Engineer: The binder covers a mostly helical surface on a bacterial stress-response A/B barrel domain-containing protein.

The target sequence is: MRLTCSLHILQRMQRVKHLGLLQFKEGVSEIQITMCFQALESLKVNIPGLLDLAHGPYAGAEGLNDHFSHAFIMTFEDTKALETYLPHPEHERVKSLVLPHIKKLIVFDFLA

The starting minibinder, 81 residues long, is: QRNFDPQAQLDRMQRAADDLMARWRRVPGLTDADLRHARSTADFFLDFARKRADTLTEAEFEEIERTMVETVENILREALQ

Structure prediction before any mutation:
């Protein structure tokens, strides 16, 4: 009897990286920005298959950030987890808290 | 030394949230899910301020309260469209 489970154990697992670049509207304060990222942080507890979340202000020296001041990157265990996240009620709640302060958002998803 | 009471600011924010929800609960066309979303949003702002009460300035408390009211009203207004 052959166990096909062993092939899946040896397979390299690719996660989904969900990268966002944020430009805030003029007049958005530091406390409002802090609130936005605290709302984003709540997703770590509430979203199945969200393995990691990092975020921060632009810290580069090259100036190639095209006015985007902040970024986040989420690591999802697989594509199914990302697909479940996109319509998730907790994601919708966080968008309601964050999007009113955003002038421009770029999202870039990739496998790694 | 502070020249204001952080707990009084938190109490004021709580009353603002409660009053806001009481007014909007009476508006026809809002579902229970809409009102739960709005309450959850208000509670986020209250918790945010509560966790930082020892370091926030009076102006920052006022800004958080203003942002709470604006955000909750936008959510409920969008839900009626």
């Amino acid at each position: 009897m052959r166990l096909t489970c062993s092939l899946h154990i040896l397979q390299r697992m690719q996660r989904v990286k969900h990268l966002g670049l944020l430009q805030f509207k003029e007049g958005v304060s530091e406390i409002q920005i802090t609130m936005c990222f605290q709302a984003l942080e709540s997703l770590k507890v509430n979203i199945p298959g969200l393995l990691d979340l990092a975020h921060g202000p632009y810290a580069g020296a090259e100036g190639l950030n095209d006015h985007f001041s902040h970024a986040f990157i989420m690591t999802f265990e697989d594509t199914k987890a990302l697909e479940t996240y996109l319509p998730h009620p907790e994601h919708e709640r966080v968008k309601s808290l964050v999007l009113p302060h955003i002038k421009k958002l770029i999202v870039f998803d990739f496998l790694a | 030394q502070r020249n204001f009471d952080p707990q009084a600011q938190l109490d004021r924010m709580q009353r603002a949230a409660d009053d806001l929800m009481a007014r909007w609960r009476r508006v026809p066309g809002l579902t229970d899910a809409d009102l739960r979303h709005a309450r959850s949003t208000a509670d986020f702002f209250l918790d945010f301020a509560r966790k930082r009460a020892d370091t926030l300035t009076e102006a920052e408390f006022e800004e958080i309260e203003r942002t709470m009211v604006e955000t909750v009203e936008n959510i409920l207004r969008e839900a009626l469209q």

How do they meet?

Analyst: The binder's second and third helices lie across nonpolar target residues I31, M35 and L97, with polar Q32, Q38, R93 and S96 nearby. Every structure and binding effect here is computed, and none is measured. Replacements always refer to the binder, and each candidate is compared with the baseline, the best design so far.

Engineer: What does F45W+R52K do in helix 2?

Analyst: It is predicted to be severely damaging. F45 packs against the target's M35 and L97, whereas tryptophan keeps only M35. Lysine loses R52's hydrogen bond to target Q38 and just grazes T34. Binder H37 and T67 also lose packing. Either replacement could be responsible.

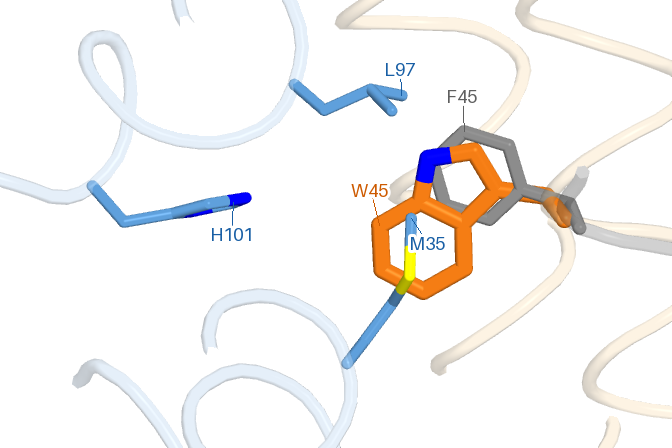
F45W beside target M35, L97 and H101, with the old side chain gray, the new one orange and target residues blue. Dashes in these pictures mark polar contacts in a single prediction; only those that persist from model to model count as bonds in the text.

Engineer: And R52A alone?

Analyst: That is expected to hurt badly. Alanine has no lasting target contact, which suggests that arginine's reach and its hydrogen bond to target Q38 matter.

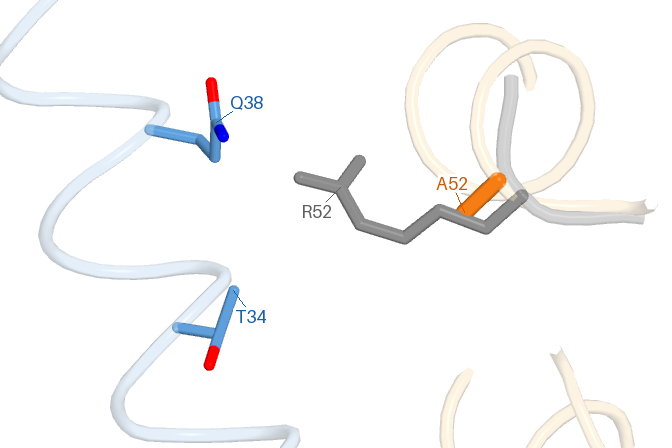
R52A with target T34 and Q38.

Engineer: What about E63V, in helix 3?

Analyst: It outperforms in silico and becomes the baseline. Glutamate hydrogen-bonds to target S29 and packs on I31. Valine gives up the bond but rests against both I31 and Q32, and binder E60 now meets I31 too. A nonpolar side chain probably suits the exposed isoleucine better than a charged one.

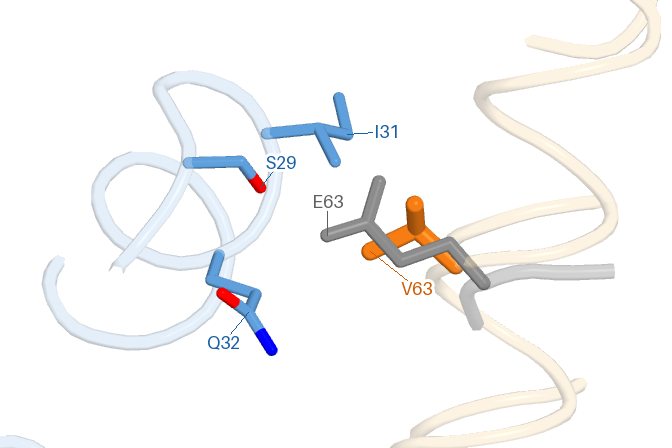
E63V with target S29, I31 and Q32.

Engineer: How does F48L fare, in helix 2?

Analyst: It is expected to be a much weaker binder. The phenylalanine ring spans target I31, T34, M35 and Q38, while leucine reaches only the last two. Being hydrophobic is apparently insufficient without the ring's breadth.

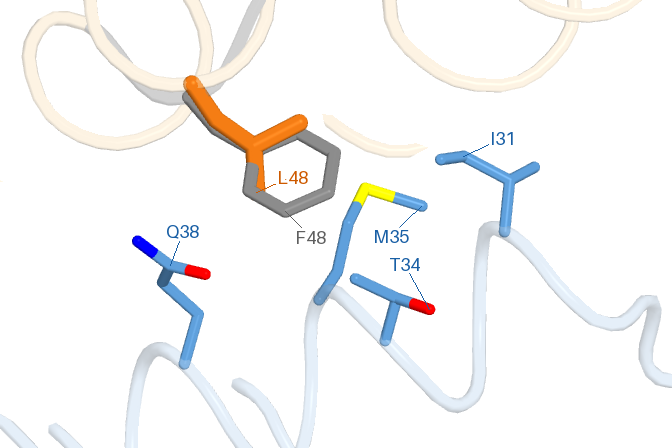
F48L with target I31, T34, M35 and Q38.

Engineer: Suppose we combine H37S+F45Y+I64W.

Analyst: The prediction is strongly deleterious. In the baseline, H37 lies against target R93, F45 against M35 and L97, and I64 against I31 and M35. The candidate has no reliable placement on the target. Tryptophan might crowd the interface, but the three effects cannot be separated.

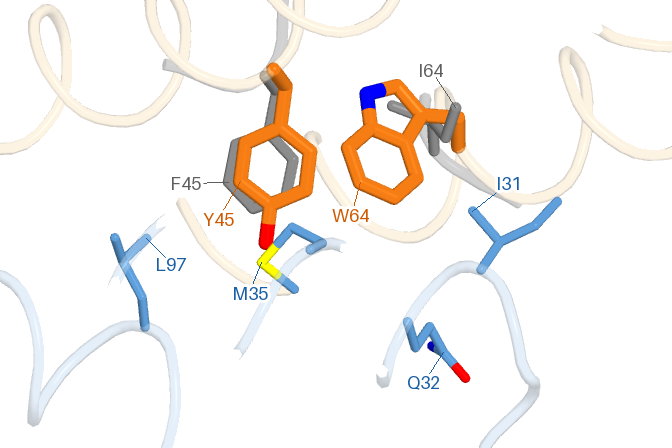
I64W and F45Y with target I31, Q32, M35 and L97.

Engineer: What happens with E60W+T67L in helix 3?

Analyst: It underperforms heavily in silico. E60 normally touches target I31, while T67 hydrogen-bonds to Q32 and packs on M35. Leucine's side chain cannot make that bond, and tryptophan adds bulk. With the resulting pose uncertain, both are only possible explanations.

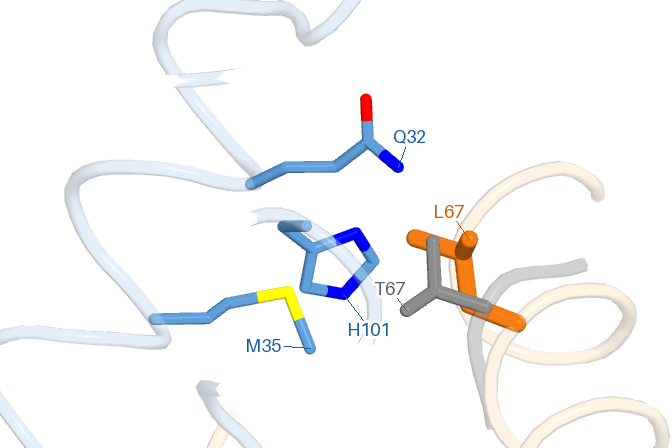
T67L with target Q32, M35 and H101.

Engineer: And K51R, in helix 2?

Analyst: It is predicted to be neutral, so the baseline stands. Lysine only brushes target Q38 and arginine makes no persistent contact, so little seems to be at stake.

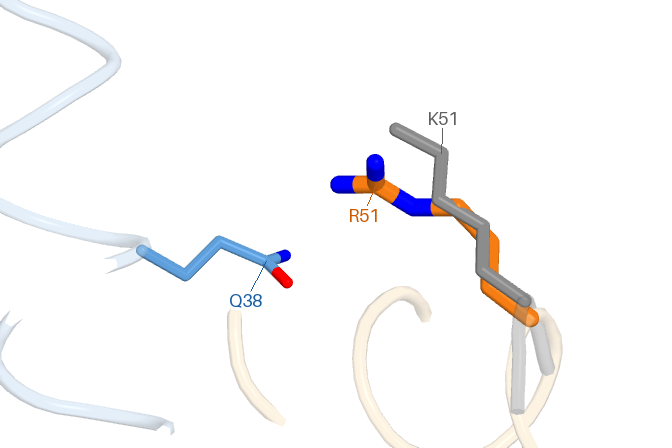
K51R with target Q38.

Engineer: What about F48L+R52E?

Analyst: Together they are expected to hurt greatly. No trustworthy pose emerges without the ring spanning target I31 to Q38 and the arginine beside it. F48L is already very damaging alone in the predictions, so the cost of reversing the charge is unknown.

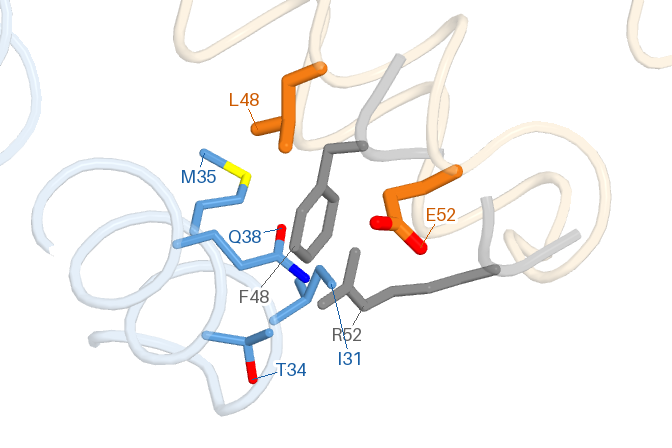
F48L and R52E with target I31, T34, M35 and Q38.

Engineer: How does V63S compare?

Analyst: It is predicted to be highly deleterious. Valine sits against target I31 and Q32, which the small, polar serine hardly reaches. That supports a need for nonpolar bulk here.

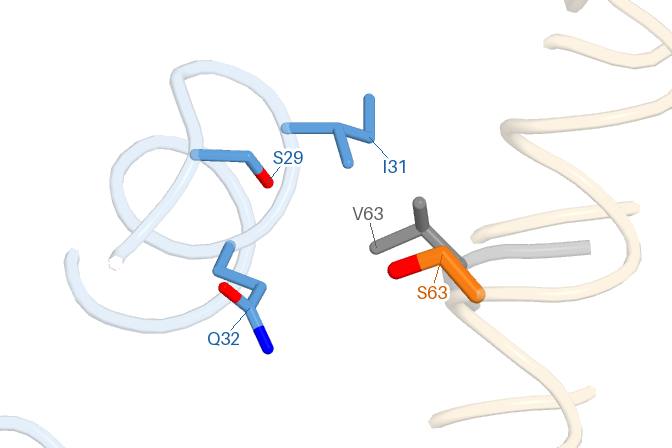
V63S with target S29, I31 and Q32.

Engineer: And S40G+V63K, one in each contacting helix?

Analyst: This candidate is expected to be a weaker binder. Lysine retains valine's packing on target I31 and Q32. Glycine makes a backbone hydrogen bond with R93, which serine only skims, and binder T41 gains packing on L97. The contacts don't explain the decline, though charge beside I31 or glycine loosening the helix might.

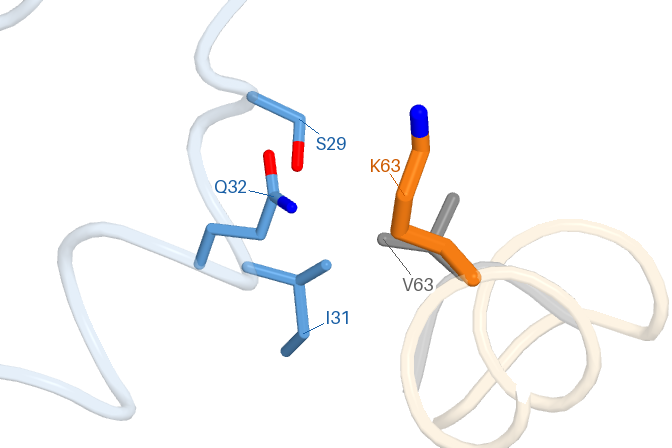
V63K with target S29, I31 and Q32.

Engineer: What does I75M do, further along helix 3?

Analyst: It is predicted to be tolerated, without a gain, and is not kept. Both side chains lie against target S96. Binder T41 gains packing on L97 while H37 loses it on R93, perhaps an even exchange.

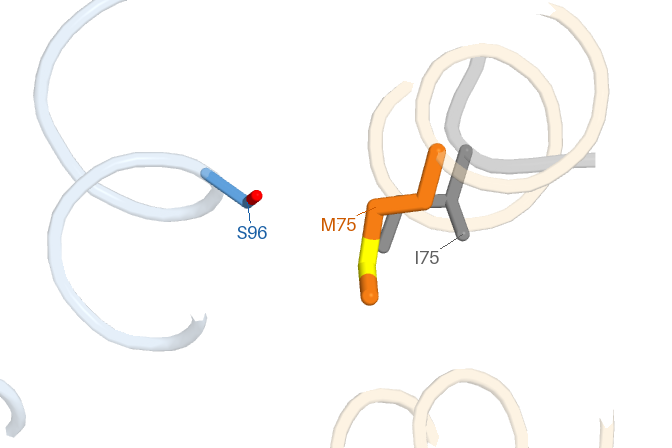
I75M with target S96.

Engineer: What about T41L+V63I?

Analyst: The pair is predicted to be advantageous and becomes the baseline. Threonine scarcely touches target R93 and L97, whereas leucine packs against S96 and L97. Isoleucine keeps valine's contacts with I31 and Q32, and binder S40 gains a hydrogen bond to R93. Larger nonpolar side chains plausibly fill the interface better, but neither replacement can take sole credit.

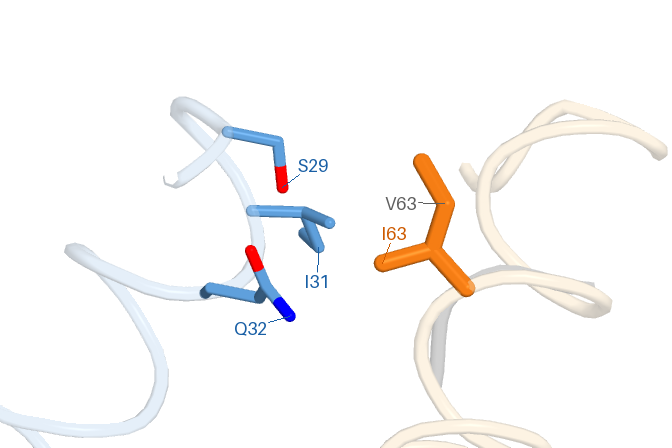
V63I with target S29, I31 and Q32.

Engineer: How about F44L+F48S+R52P, all in helix 2?

Analyst: In silico it underperforms by a wide margin, with no dependable pose. It removes F44's ring from target M35, Q38, A39 and L97, along with F48's broad contact. R52 only grazes T34 and Q38 in this baseline, but proline could also distort the helix.

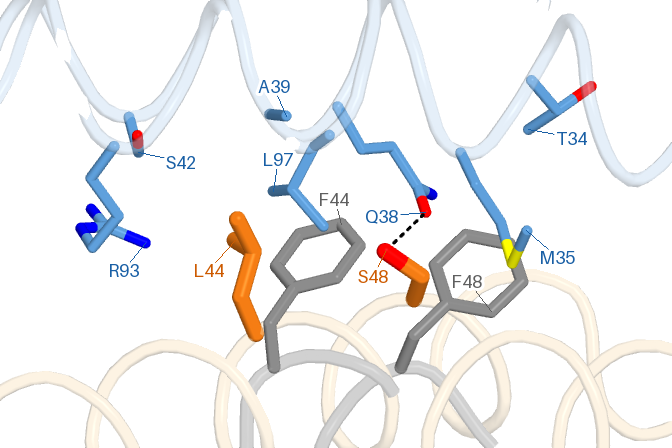
F44L and F48S with target T34, M35, Q38, A39, S42, R93 and L97.

Engineer: And R36E+I64V+E73D?

Analyst: The predicted effect is neutral, and the baseline stays. Positions 36 and 73, in helices 2 and 3, make no steady target contact before or after. The shorter valine keeps target M35 but loses I31, and binder S40 loses its bond to R93. Those contacts seem dispensable in this combination.

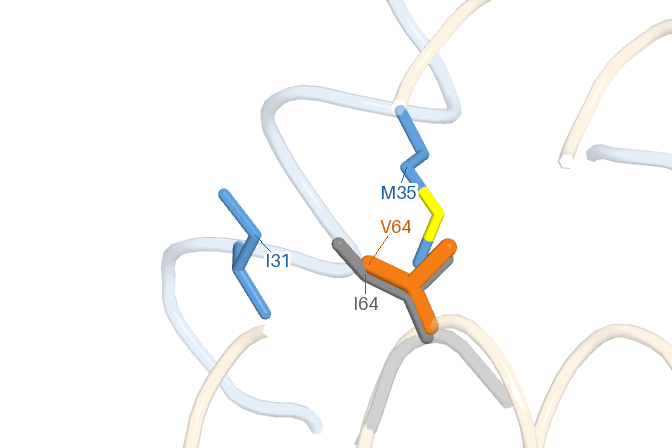
I64V with target I31 and M35.

Engineer: What follows from H37Y+A38G+F45Y?

Analyst: It is expected to help, and all three are carried forward. H37 already packs on target R93 and hydrogen-bonds to S96. Tyrosine preserves both, adds packing on S96, and hydrogen-bonds to the backbone of E92 and R93, although binder S40 loses a bond to R93. Y45 keeps phenylalanine's contacts with M35 and L97, and binder position 38 stays clear of the target. The longer reach of Y37 is the likeliest cause, but no candidate isolates it.

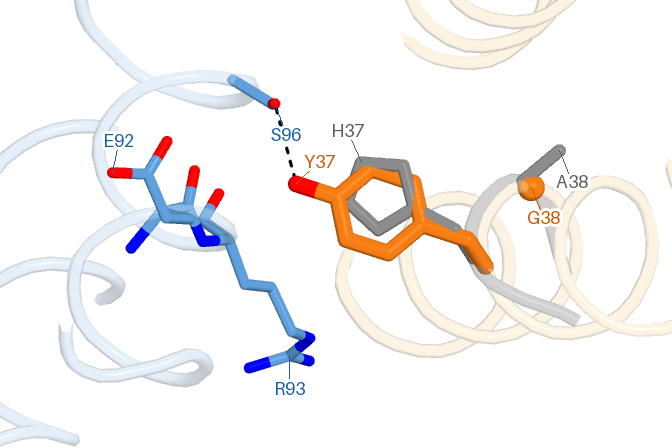
H37Y and A38G with target E92, R93 and S96.

Engineer: And L41S+E60Y?

Analyst: That is predicted to be very damaging. Leucine's packing on target S96 and L97 gives way to serine's faint touch on R93 and L97. Binder Y37 loses its hold on S96, and S40 its backbone bond with R93. Tyrosine at 60 meets I31 as glutamate does, so the lost leucine is the more likely, though unproven, cause.

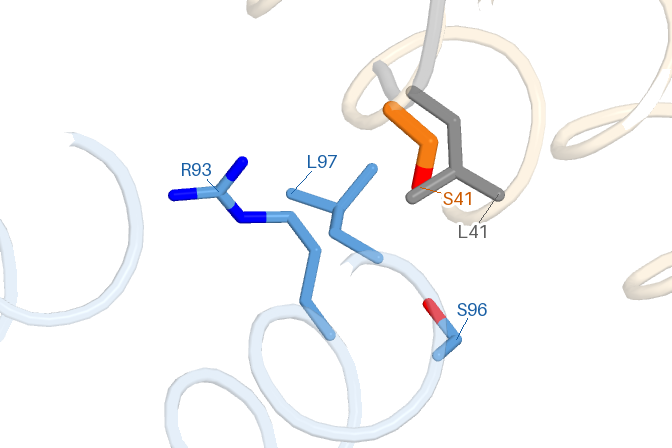
L41S with target R93, S96 and L97.

Engineer: Which design is best overall?

Analyst: The one carrying H37Y+A38G+T41L+F45Y+E63I. It is expected to be a much stronger binder than the start, and its interface is modelled with confidence.

Its sequence is: QRNFDPQAQLDRMQRAADDLMARWRRVPGLTDADLRYGRSLADFYLDFARKRADTLTEAEFEIIERTMVETVENILREALQ

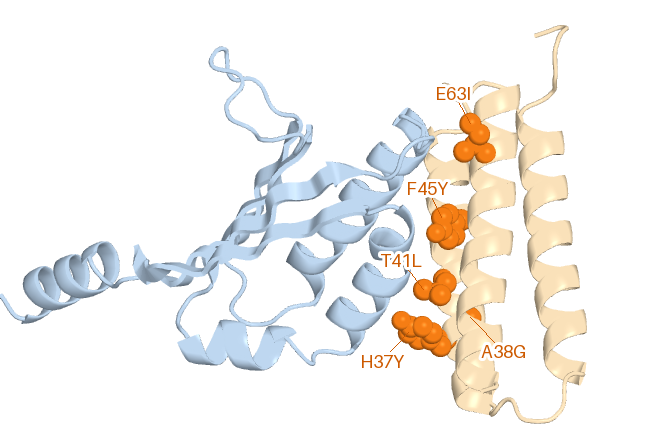
The whole final complex, with the target pale blue, the binder pale orange and side chains that differ from the start as orange spheres.

Engineer: So what does this target want from a binder?

Analyst: The predictions favor broad nonpolar cover over target I31, M35 and L97. On the binder, that means aromatic rings at 44, 45 and 48, leucine at 41, and valine or isoleucine at 63. The evidence is most direct for 48 and 63, which have single replacements. Around that core, they favor hydrogen bonds from binder R52 to target Q38, from T67 to Q32, and from Y37 to S96 and the nearby backbone, though the last two rest on combined replacements. Positions 36, 51, 73 and 75 look more permissive, and 64 accepts valine in combination.

The predictions argue against shrinking F48, truncating R52 or putting serine at 63. With less certainty, they also disfavor charge at 63, serine at 41, proline in helix 2, and tryptophan at 45, 60 or 64.